How does a small protein grip a surface that is partly oily and partly charged? The target here, a ketoreductase (KR) domain-containing protein from Sordariomycetes, offers a mostly helical site where aromatic and aliphatic side chains lie alongside lysine, arginine and aspartate. A binder must cover nonpolar surface without stranding charges away from water.

Target sequence: MADFWTEEVIADQKRDLPILATKENTAGGTYIVTGANSGLGLEAAKHYVALGAAKVILAVRNLASGENAKAEIEAATSTSGIAEVWHLDLASYDSVKAFASKATEELERIDAVIENAGVALDRFVLAEGHESSVTINVYSTFLLGILLLPKLKESAVKFGTLPI

Starting minibinder, 85 residues: GPHLSREDLEDIAKGLAIFFEFLGIEPKYIRKVQKALDDFRENGGDYEEVLENLEEIIEEALKEQKDPEVRTRLRAVLAFIRSLR

Modelled complex:
């Protein structure tokens, strides 16, 4: 499931619909993919690397699983040095804050954040979040997006790749 | 709710203003969020009062918004802000 906070929101404000990643709009950019060690997150990460991204951050809870995903991406795309594994525990706001601070300070740019962990927040919130780990993961996903928005806006202005 | 530092609340309010901008929310609501942030910085306000103020601003924007997708996103961020209390 696509992340509402990053690609759809940015695309809706910046481009005509539908908006898909292409080599033209992806090459040279920096992308953060949560839940990138399997499933839709892994496939999204492969796609961005194949389209010529300069950097793809694999934001994962399990670093060993992240390194396996990185190896799979490199094999599938015949690349190296593009995917990087960073720790992110969506059950911990402290982990989210540390990740966002590191990303804001260390990355030259962030062109999109693809948040593939968890489900759409409006469904969980409207149905009352009953399990704390599921609820915190959804709220952590929003926190991550909110904290990265200044860097996303700054990147769009500086590099002109995703108009606001 | 989660432990929030003063800096955390400032960062959240800053992000919310940009979120409104990305959604095309009327500028008056963006200015209200910015004012709430400025007041918090200057006066050292109560964290719960800042959160309540942000909730009210989102609720006001939601009442005026007709686009279903924008409404869904506003409801989602409202739920997030409420979870911080």
């Amino acid at each position: 499931m696509a992340d509402f906070w990053t690609e759809e929101v940015i695309a809706d404000q910046k481009r005509d619909l539908p908006i898909l990643a292409t080599k033209e709009n992806t090459a040279g950019g920096t992308y953060i993919v949560t839940g990138a060690n399997s499933g839709l997150g892994l496939e999204a990460a492969k796609h961005y690397v194949a389209l010529g991204a300069a950097k793809v951050i694999l934001a994962v809870r399990n670093l060993a699983s992240g390194e396996n995903a990185k190896a799979e991406i490199e094999a599938a795309t015949s690349t190296s040095g593009i995917a990087e594994v960073w720790h992110l525990d969506l059950a911990s706001y402290d982990s989210v804050k540390a990740f966002a601070s590191k990303a804001t300070e260390e990355l030259e740019r962030i062109d999109a954040v693809i948040e593939n962990a968890g489900v759409a927040l409006d469904r969980f919130v409207l149905a009352e979040g009953h399990e704390s780990s599921v609820t915190i993961n959804v709220y952590s996903t929003f926190l991550l997006g909110i904290l990265l928005l200044p860097k996303l806006k700054e990147s769009a202005v500086k590099f002109g790749t995703l108009p606001i | 709710g989660p432990h929030l530092s003063r800096e955390d609340l400032e960062d959240i309010a800053k992000g919310l203003a940009i979120f409104f901008e990305f959604l095309g929310i009327e500028p008056k609501y963006i200015r209200k969020v910015q004012k709430a942030l400025d007041d918090f910085r200057e006066n050292g306000g109560d964290y719960e009062e800042v959160l309540e103020n942000l909730e009210e601003i989102i609720e006001e924007a939601l009442k005026e918004q007709k686009d279903p997708e924008v409404r869904t996103r506003l409801r989602a961020v409202l739920a997030f802000i409420r979870s911080l209390r």

All structures and binding effects described here come from computation rather than experiment.

At the start, binder helix 1 lays I12, I18, F19 and F22 across a target patch that includes L143, I146, L149 and P150. Binder D8 and E21 form salt bridges with target K97 and K153, respectively. From helix 4, binder A76 meets target L121 and F142, while binder F80 meets target Y139, F142 and L143. Each design mutates the reference, meaning the best binder so far, and is compared with it.

## Design 1: Along helix 4

What happens with R73K, A76L and V77A?

Prediction: The predicted effect is positive, and this design becomes the reference. K73 gives up arginine's salt bridge to target E8 and its contact with target F4. L76 keeps alanine's partners, target L121 and F142, but offers more nonpolar surface, a plausible source of the gain, though no mutation is isolated. The binder shifts, settling A77 against target F142 and A79 against target Y139.

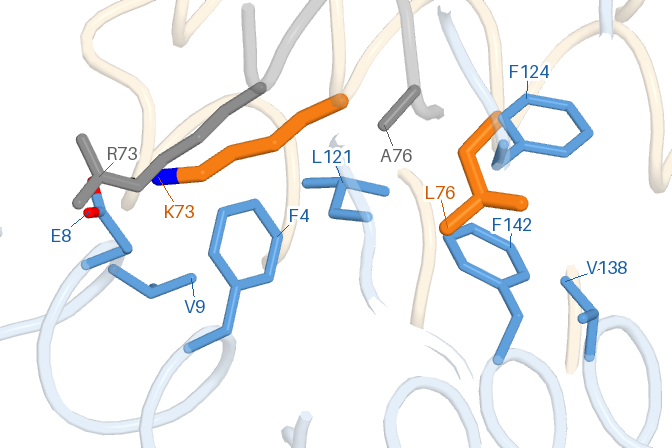
R73K and A76L near target F4, E8, L121 and F142, with old side chains gray, new ones orange and target residues blue. Throughout, dashed lines are the polar contacts of just the one model drawn; the text counts only contacts that most of the models share.

## Design 2: A ring at position 18

How does the binder respond to H3R, I18F, E21Q and R75Y?

Prediction: Predicted binding is weaker. Neutral Q21 cannot keep the salt bridge to target K153, and binder F22 leaves target L149 and K153. These losses may outweigh the contact that R3, in a binder loop, gains with target Y93. F18 retains isoleucine's partners, and position 75 still has no lasting one.

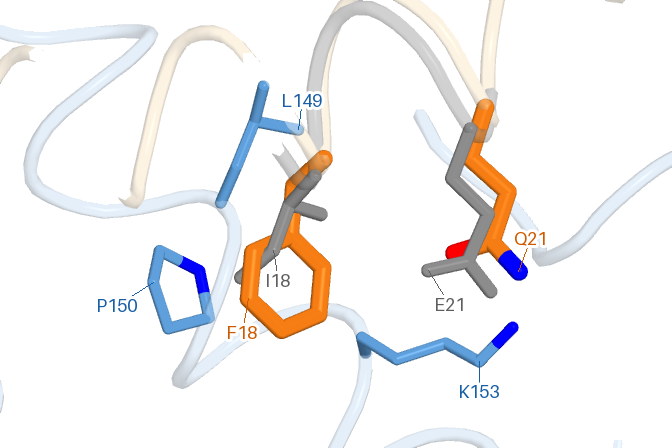
I18F and E21Q beside target L149, P150 and K153.

## Design 3: Methionine at position 22

What follows from L16T, F22M and A77L?

Prediction: The set is predicted to destabilize the complex greatly. M22 trades target L149 and K153 for target A2 and W5. T16 still grazes target I146, and L77 stays on target F142. A polar, branched threonine could also unsettle helix 1, which the contacts would not reveal.

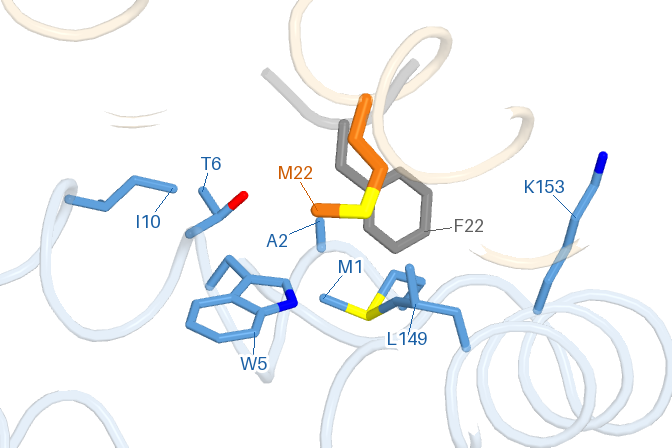
F22M with target A2, W5, L149 and K153.

## Design 4: Rearranging charges

What do E21I, K73E and R75H do together?

Prediction: Their predicted effect is negative. In a shifted pose, E73 gains a salt bridge to target R123, binder L76 reaches target L126, and H75 brushes that same leucine. However, both I21 and binder F22 lose hold of target K153. The new ion pair on helix 4 apparently does not repay what helix 1 surrenders.

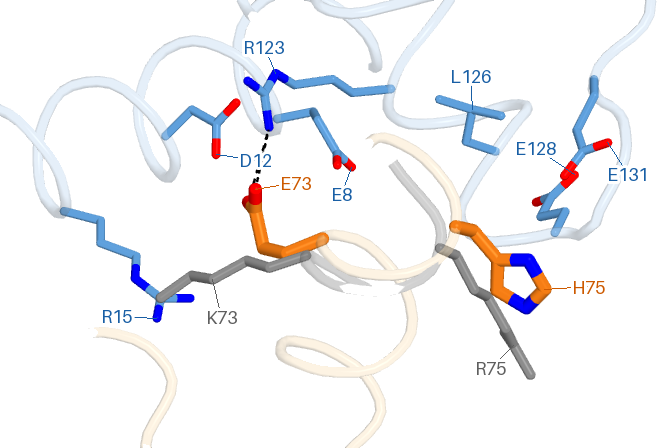
K73E and R75H near target R123 and L126.

## Design 5: Aspartate at position 15

How do L4F, G15D, E21K and F22M fare?

Prediction: Predicted binding is much weaker, and the binder cannot be placed reliably. In the reference, binder G15 lies close to target I146 and L149, an awkward setting for a charged side chain. E21K would also turn attraction to target K153 into repulsion. Both explanations are inferences from the earlier pose.

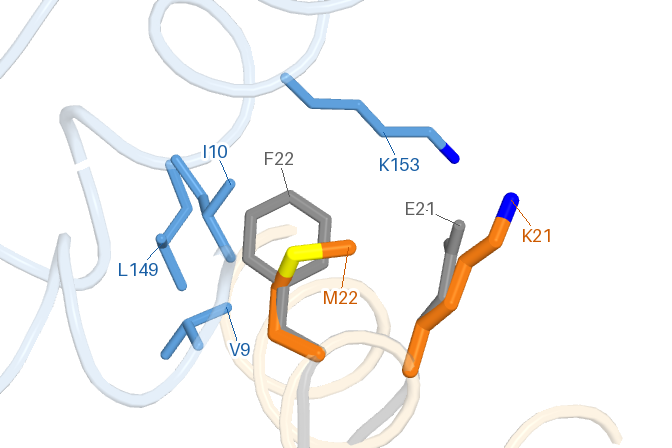
F22M and E21K laid onto the reference pose, near target L149 and K153.

## Design 6: Larger aromatics

What is the result of F19Y, A77D, A79I and F80W?

Prediction: A large negative effect is predicted. W80 keeps phenylalanine's partners, adds target I146 and hydrogen-bonds to the backbone of target Y139. Yet the binder moves: Y19 and D77 lose target F142, and I79 leaves target Y139 for L126 and E131. Extra contacts at one position need not mean a better overall fit.

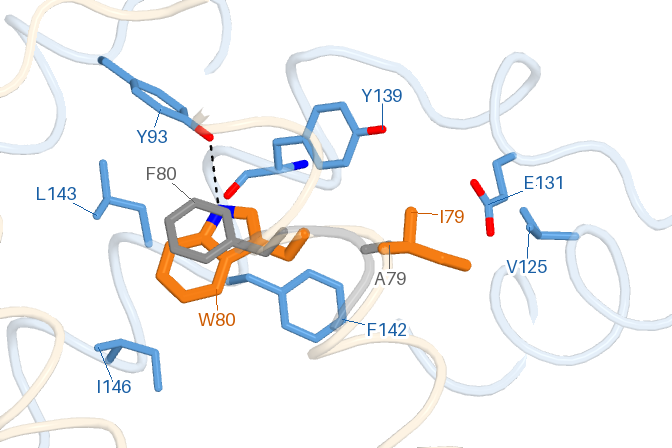
F80W and A79I among target E131, Y139, F142 and I146.

## Design 7: Reshaping nonpolar side chains

Do I18M, R75Q and L84I change anything?

Prediction: They are predicted to destabilize the complex. M18 holds target L149 and P150 but loses K153, while Q75 remains unengaged. I84 rests more fully on target Y93, and binder L76 gains target Y139. Methionine's flexibility may carry a cost, but these contacts do not clearly explain the result.

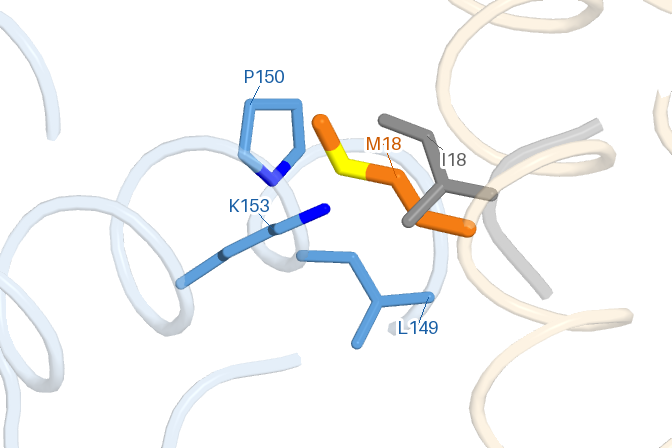
I18M beside target L149, P150 and K153.

## Design 8: Tryptophan at position 76

Where do I18Y, R75D and L76W lead?

Prediction: Modelled binding is far weaker. W76 keeps target F142 but exchanges target L121 for V119 and V138. As the pose changes, binder F22 loses target L149 and K153, and binder A79 loses target Y139. Contacts at positions 18 and 75 are unchanged, so the bulky indole may be levering the binder aside.

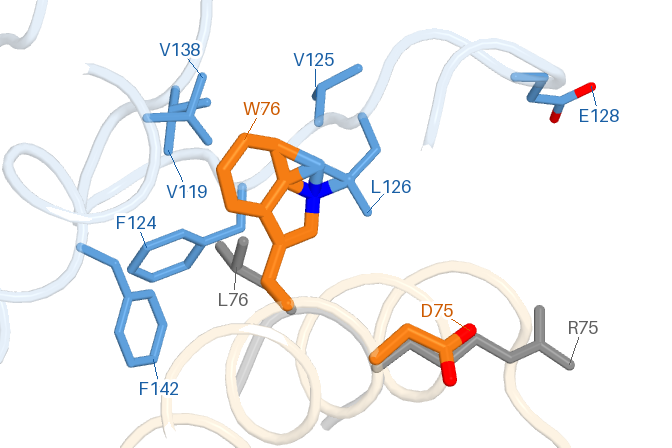
L76W and R75D near target V119, V138 and F142.

## Design 9: Acids on helix 1

What comes of G15E, F22D and E69L?

Prediction: The predicted effect is strongly negative, with no dependable pose. In the reference, binder G15 and F22 both lie by target L149, so acids there would probably shed water against nonpolar surface. E69L also replaces a side chain that rests against target K14.

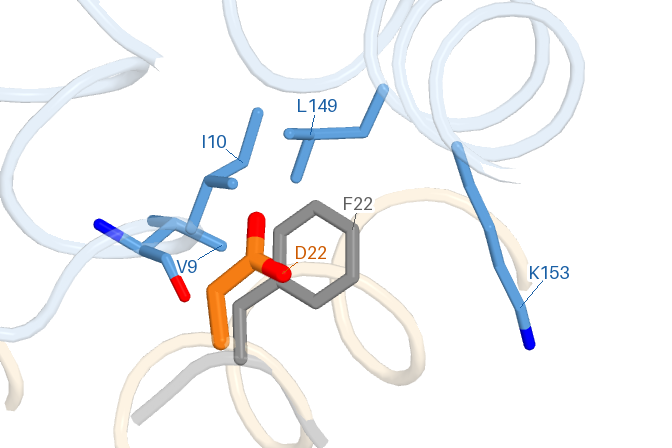
F22D laid onto the reference pose, near target L149 and K153.

## Design 10: Arginine at position 76

How do I18L, E21D, R75K and L76R affect the complex?

Prediction: Binding is predicted to weaken. R76 loses target L121 and only skims F142, consistent with a charge suiting this patch poorly. D21 is still acidic but, perhaps being too short, loses the salt bridge to target K153. L18 keeps its partners and K75 has none, while the shifted binder loses F19's contact with target I146 and F22's with target L149 and K153.

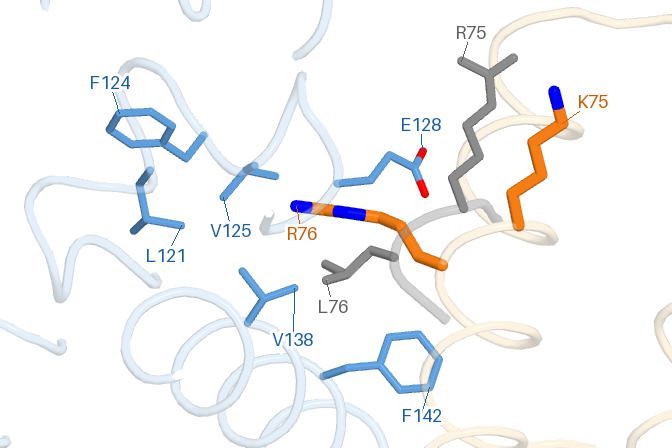
L76R and R75K near target L121, E128 and F142.

## Design 11: Valines for phenylalanines

What if the binder carries D11K, L16Q, F22V and F80V?

Prediction: Predicted binding is much weaker, and no trustworthy arrangement emerges. Valine probably cannot span target Y139, F142 and L143 as binder F80 does, and Q16 brings polarity near target I146. With four mutations and no reliable contacts, blame cannot be assigned to any one.

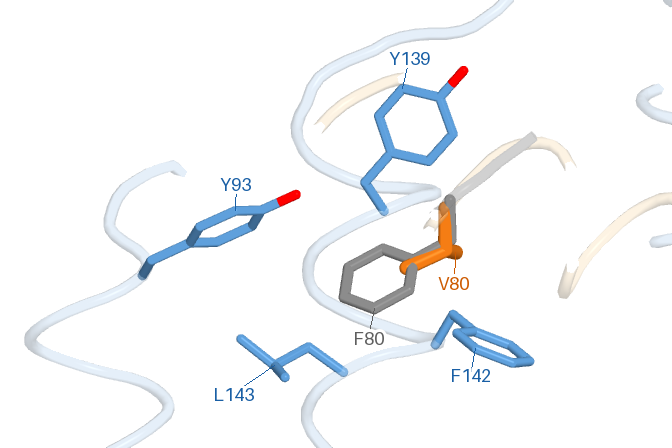
F80V laid onto the reference pose, among target Y139, F142 and L143.

## Design 12: Rings on helix 4

What effect do R75F, F80H and L84F have?

Prediction: The complex is predicted to be greatly destabilized. H80 retains target F142 and L143 but loses Y139, and binder F22 slips off target K153 as the pose moves. F84 leans on target Y93, while F75 finds no regular partner. Histidine's smaller, more polar ring may be a poor substitute on this oily surface.

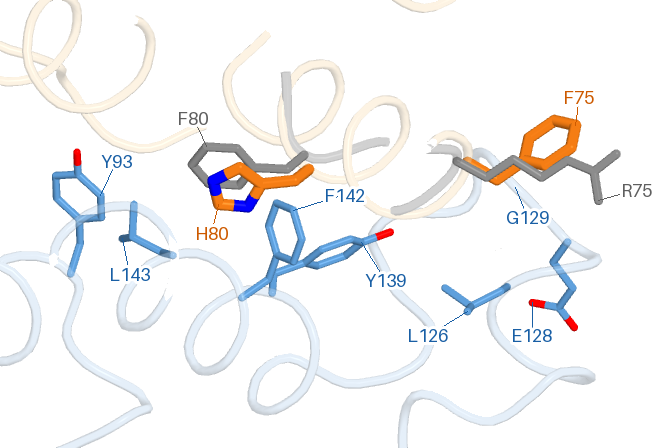
F80H and R75F with target L126, Y139, F142 and L143.

## Design 13: Isoleucine at position 76

How does F80H fare alongside E69L and L76I?

Prediction: Again, computed binding is far weaker. The binder shifts, L69 loses target K14 and I76 loses target L121, although binder L84 gains target Y93. This time H80 keeps all of phenylalanine's partners. If histidine contributes to both results, its chemistry is a likelier cause than any particular missing contact.

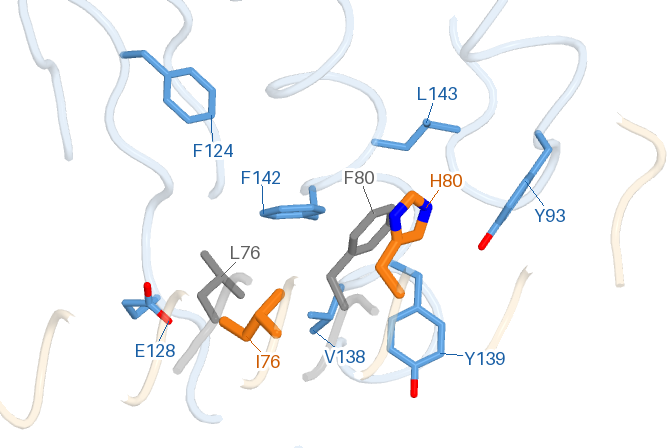
F80H and L76I near target Y139, F142 and L143.

## Design 14: Aromatics for leucines

What do L4Y, L76W and L84Y bring?

Prediction: The predicted effect is large and negative. Y4 loses leucine's light contact with target Y93 and K97, and Y84 only grazes target Y93 and L143. W76 keeps target F142 but not L121. As in design 8, the pose moves and binder A79 leaves target Y139, reinforcing the suspicion that tryptophan is too bulky here.

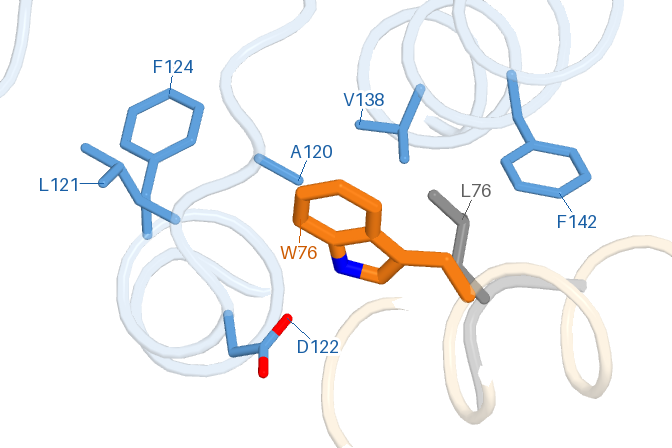
L76W beside target L121, V138 and F142.

## Design 15: The loop and both helices

What happens with L4F, F19Y, F22V and S83H?

Prediction: Predicted binding is stronger, making this the new reference. F4 now lies against target Y93, K97 and L143. H83 keeps serine's contact with target Y139 and adds packing and a hydrogen bond to target Y93. Y19 retains phenylalanine's partners, and a shift brings binder L76 against target D122.

V22 gives up target L149 and K153 and merely brushes target K14, so the gains around target Y93 plausibly outweigh that loss. L4F, F19Y and F22V each appeared in designs that fared badly: a group's result does not judge every member.

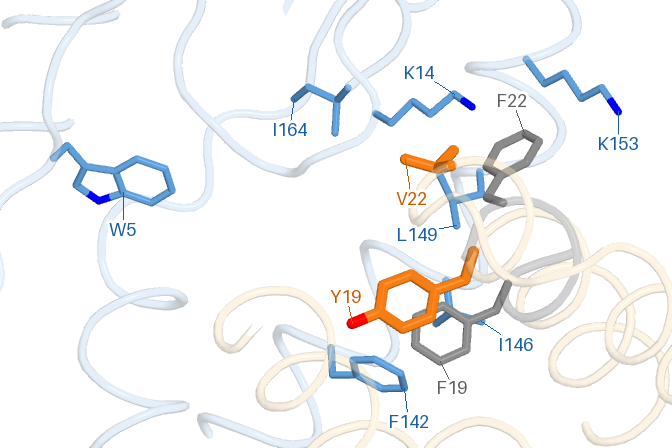
F19Y and F22V with target K14, F142, I146, L149 and K153.

## Design 16: Isoleucine at position 15

How does this reference respond to D8Y, G15I, Y19F and V22E?

Prediction: The mutations are predicted to destabilize the complex severely, leaving its geometry uncertain. D8Y removes the charge that pairs with target K97. Isoleucine at binder position 15 is nonpolar, unlike the acids tried there, so crowding against target I146 and L149 could be the shared problem.

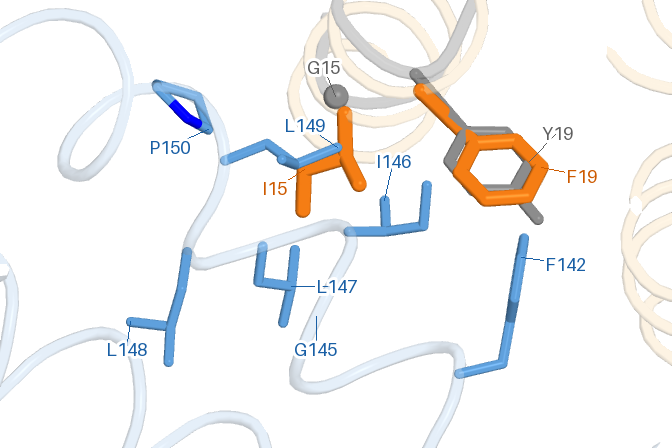
Y19F and G15I laid onto the reference pose, near target F142, I146 and L149.

## Design 17: Methionine at position 80

What about G15A, L16N and F80M?

Prediction: Expected binding is much weaker, and the binder's placement is unresolved. Even alanine may crowd position 15. Alternatively, polar N16 may be unsuited to the space near target I146, or M80 may lack the flat surface that fits target Y139, F142 and L143.

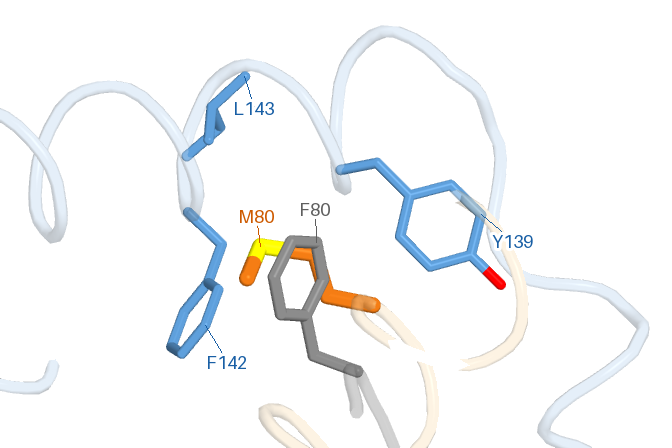
F80M beside target Y139, F142 and L143.

## Design 18: Removing charges

What changes with H3Y, K14V, E69Q and A77V?

Prediction: Predicted binding is about the same, so the reference stays. Q69 loses the salt bridge that glutamate makes with target R123 in this reference, and just grazes target R15. V14 loosens contact with target P150, and binder L76 leaves target D122 as the pose shifts. Y3 and V77 keep their predecessors' contacts. The lost interactions may be minor, or offset in ways the contacts do not show.

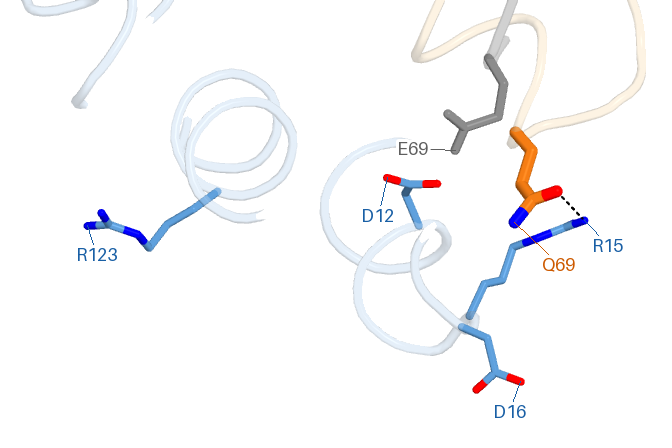
E69Q near target R15, D16 and R123.

## What the target wants

The best binder overall is design 15, predicted to bind more strongly than the start. It carries R73K, A76L and V77A from design 1, plus L4F, F19Y, F22V and S83H.

Final sequence: GPHFSREDLEDIAKGLAIYFEVLGIEPKYIRKVQKALDDFRENGGDYEEVLENLEEIIEEALKEQKDPEVRTKLRLALAFIRHLR

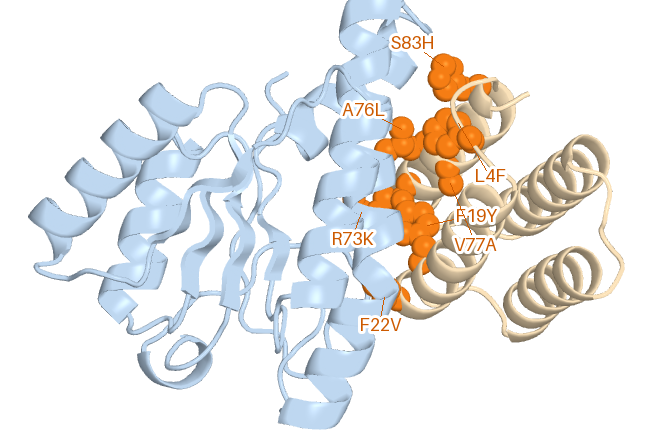
The final complex, with the target pale blue, the binder pale orange and side chains that differ from the start as orange spheres.

The final interface is modelled confidently, though lessons about single positions remain inferences because mutations came in groups. The predictions favor a fitted nonpolar center: binder F80 on target Y139, F142 and L143, with a medium-sized L76 and a small residue at 77 against target F142. On helix 1, they favor aliphatic I12 and I18 and an aromatic ring at 19, covering target L143, I146, L149 and P150.

Around that center, they favor the rings of binder F4 and H83 at target Y93, with histidine supplying a hydrogen bond, and acidic D8 and E21 opposite target K97 and K153. Binder K73 pairs with target D16 in the final pose, whereas E69's salt bridge and the ring at 22 appear dispensable.

The predictions disfavor designs that replace binder G15 or F80, make position 16 polar, put tryptophan or arginine at 76, remove the glutamate at 21, or place acids at 22 or 77.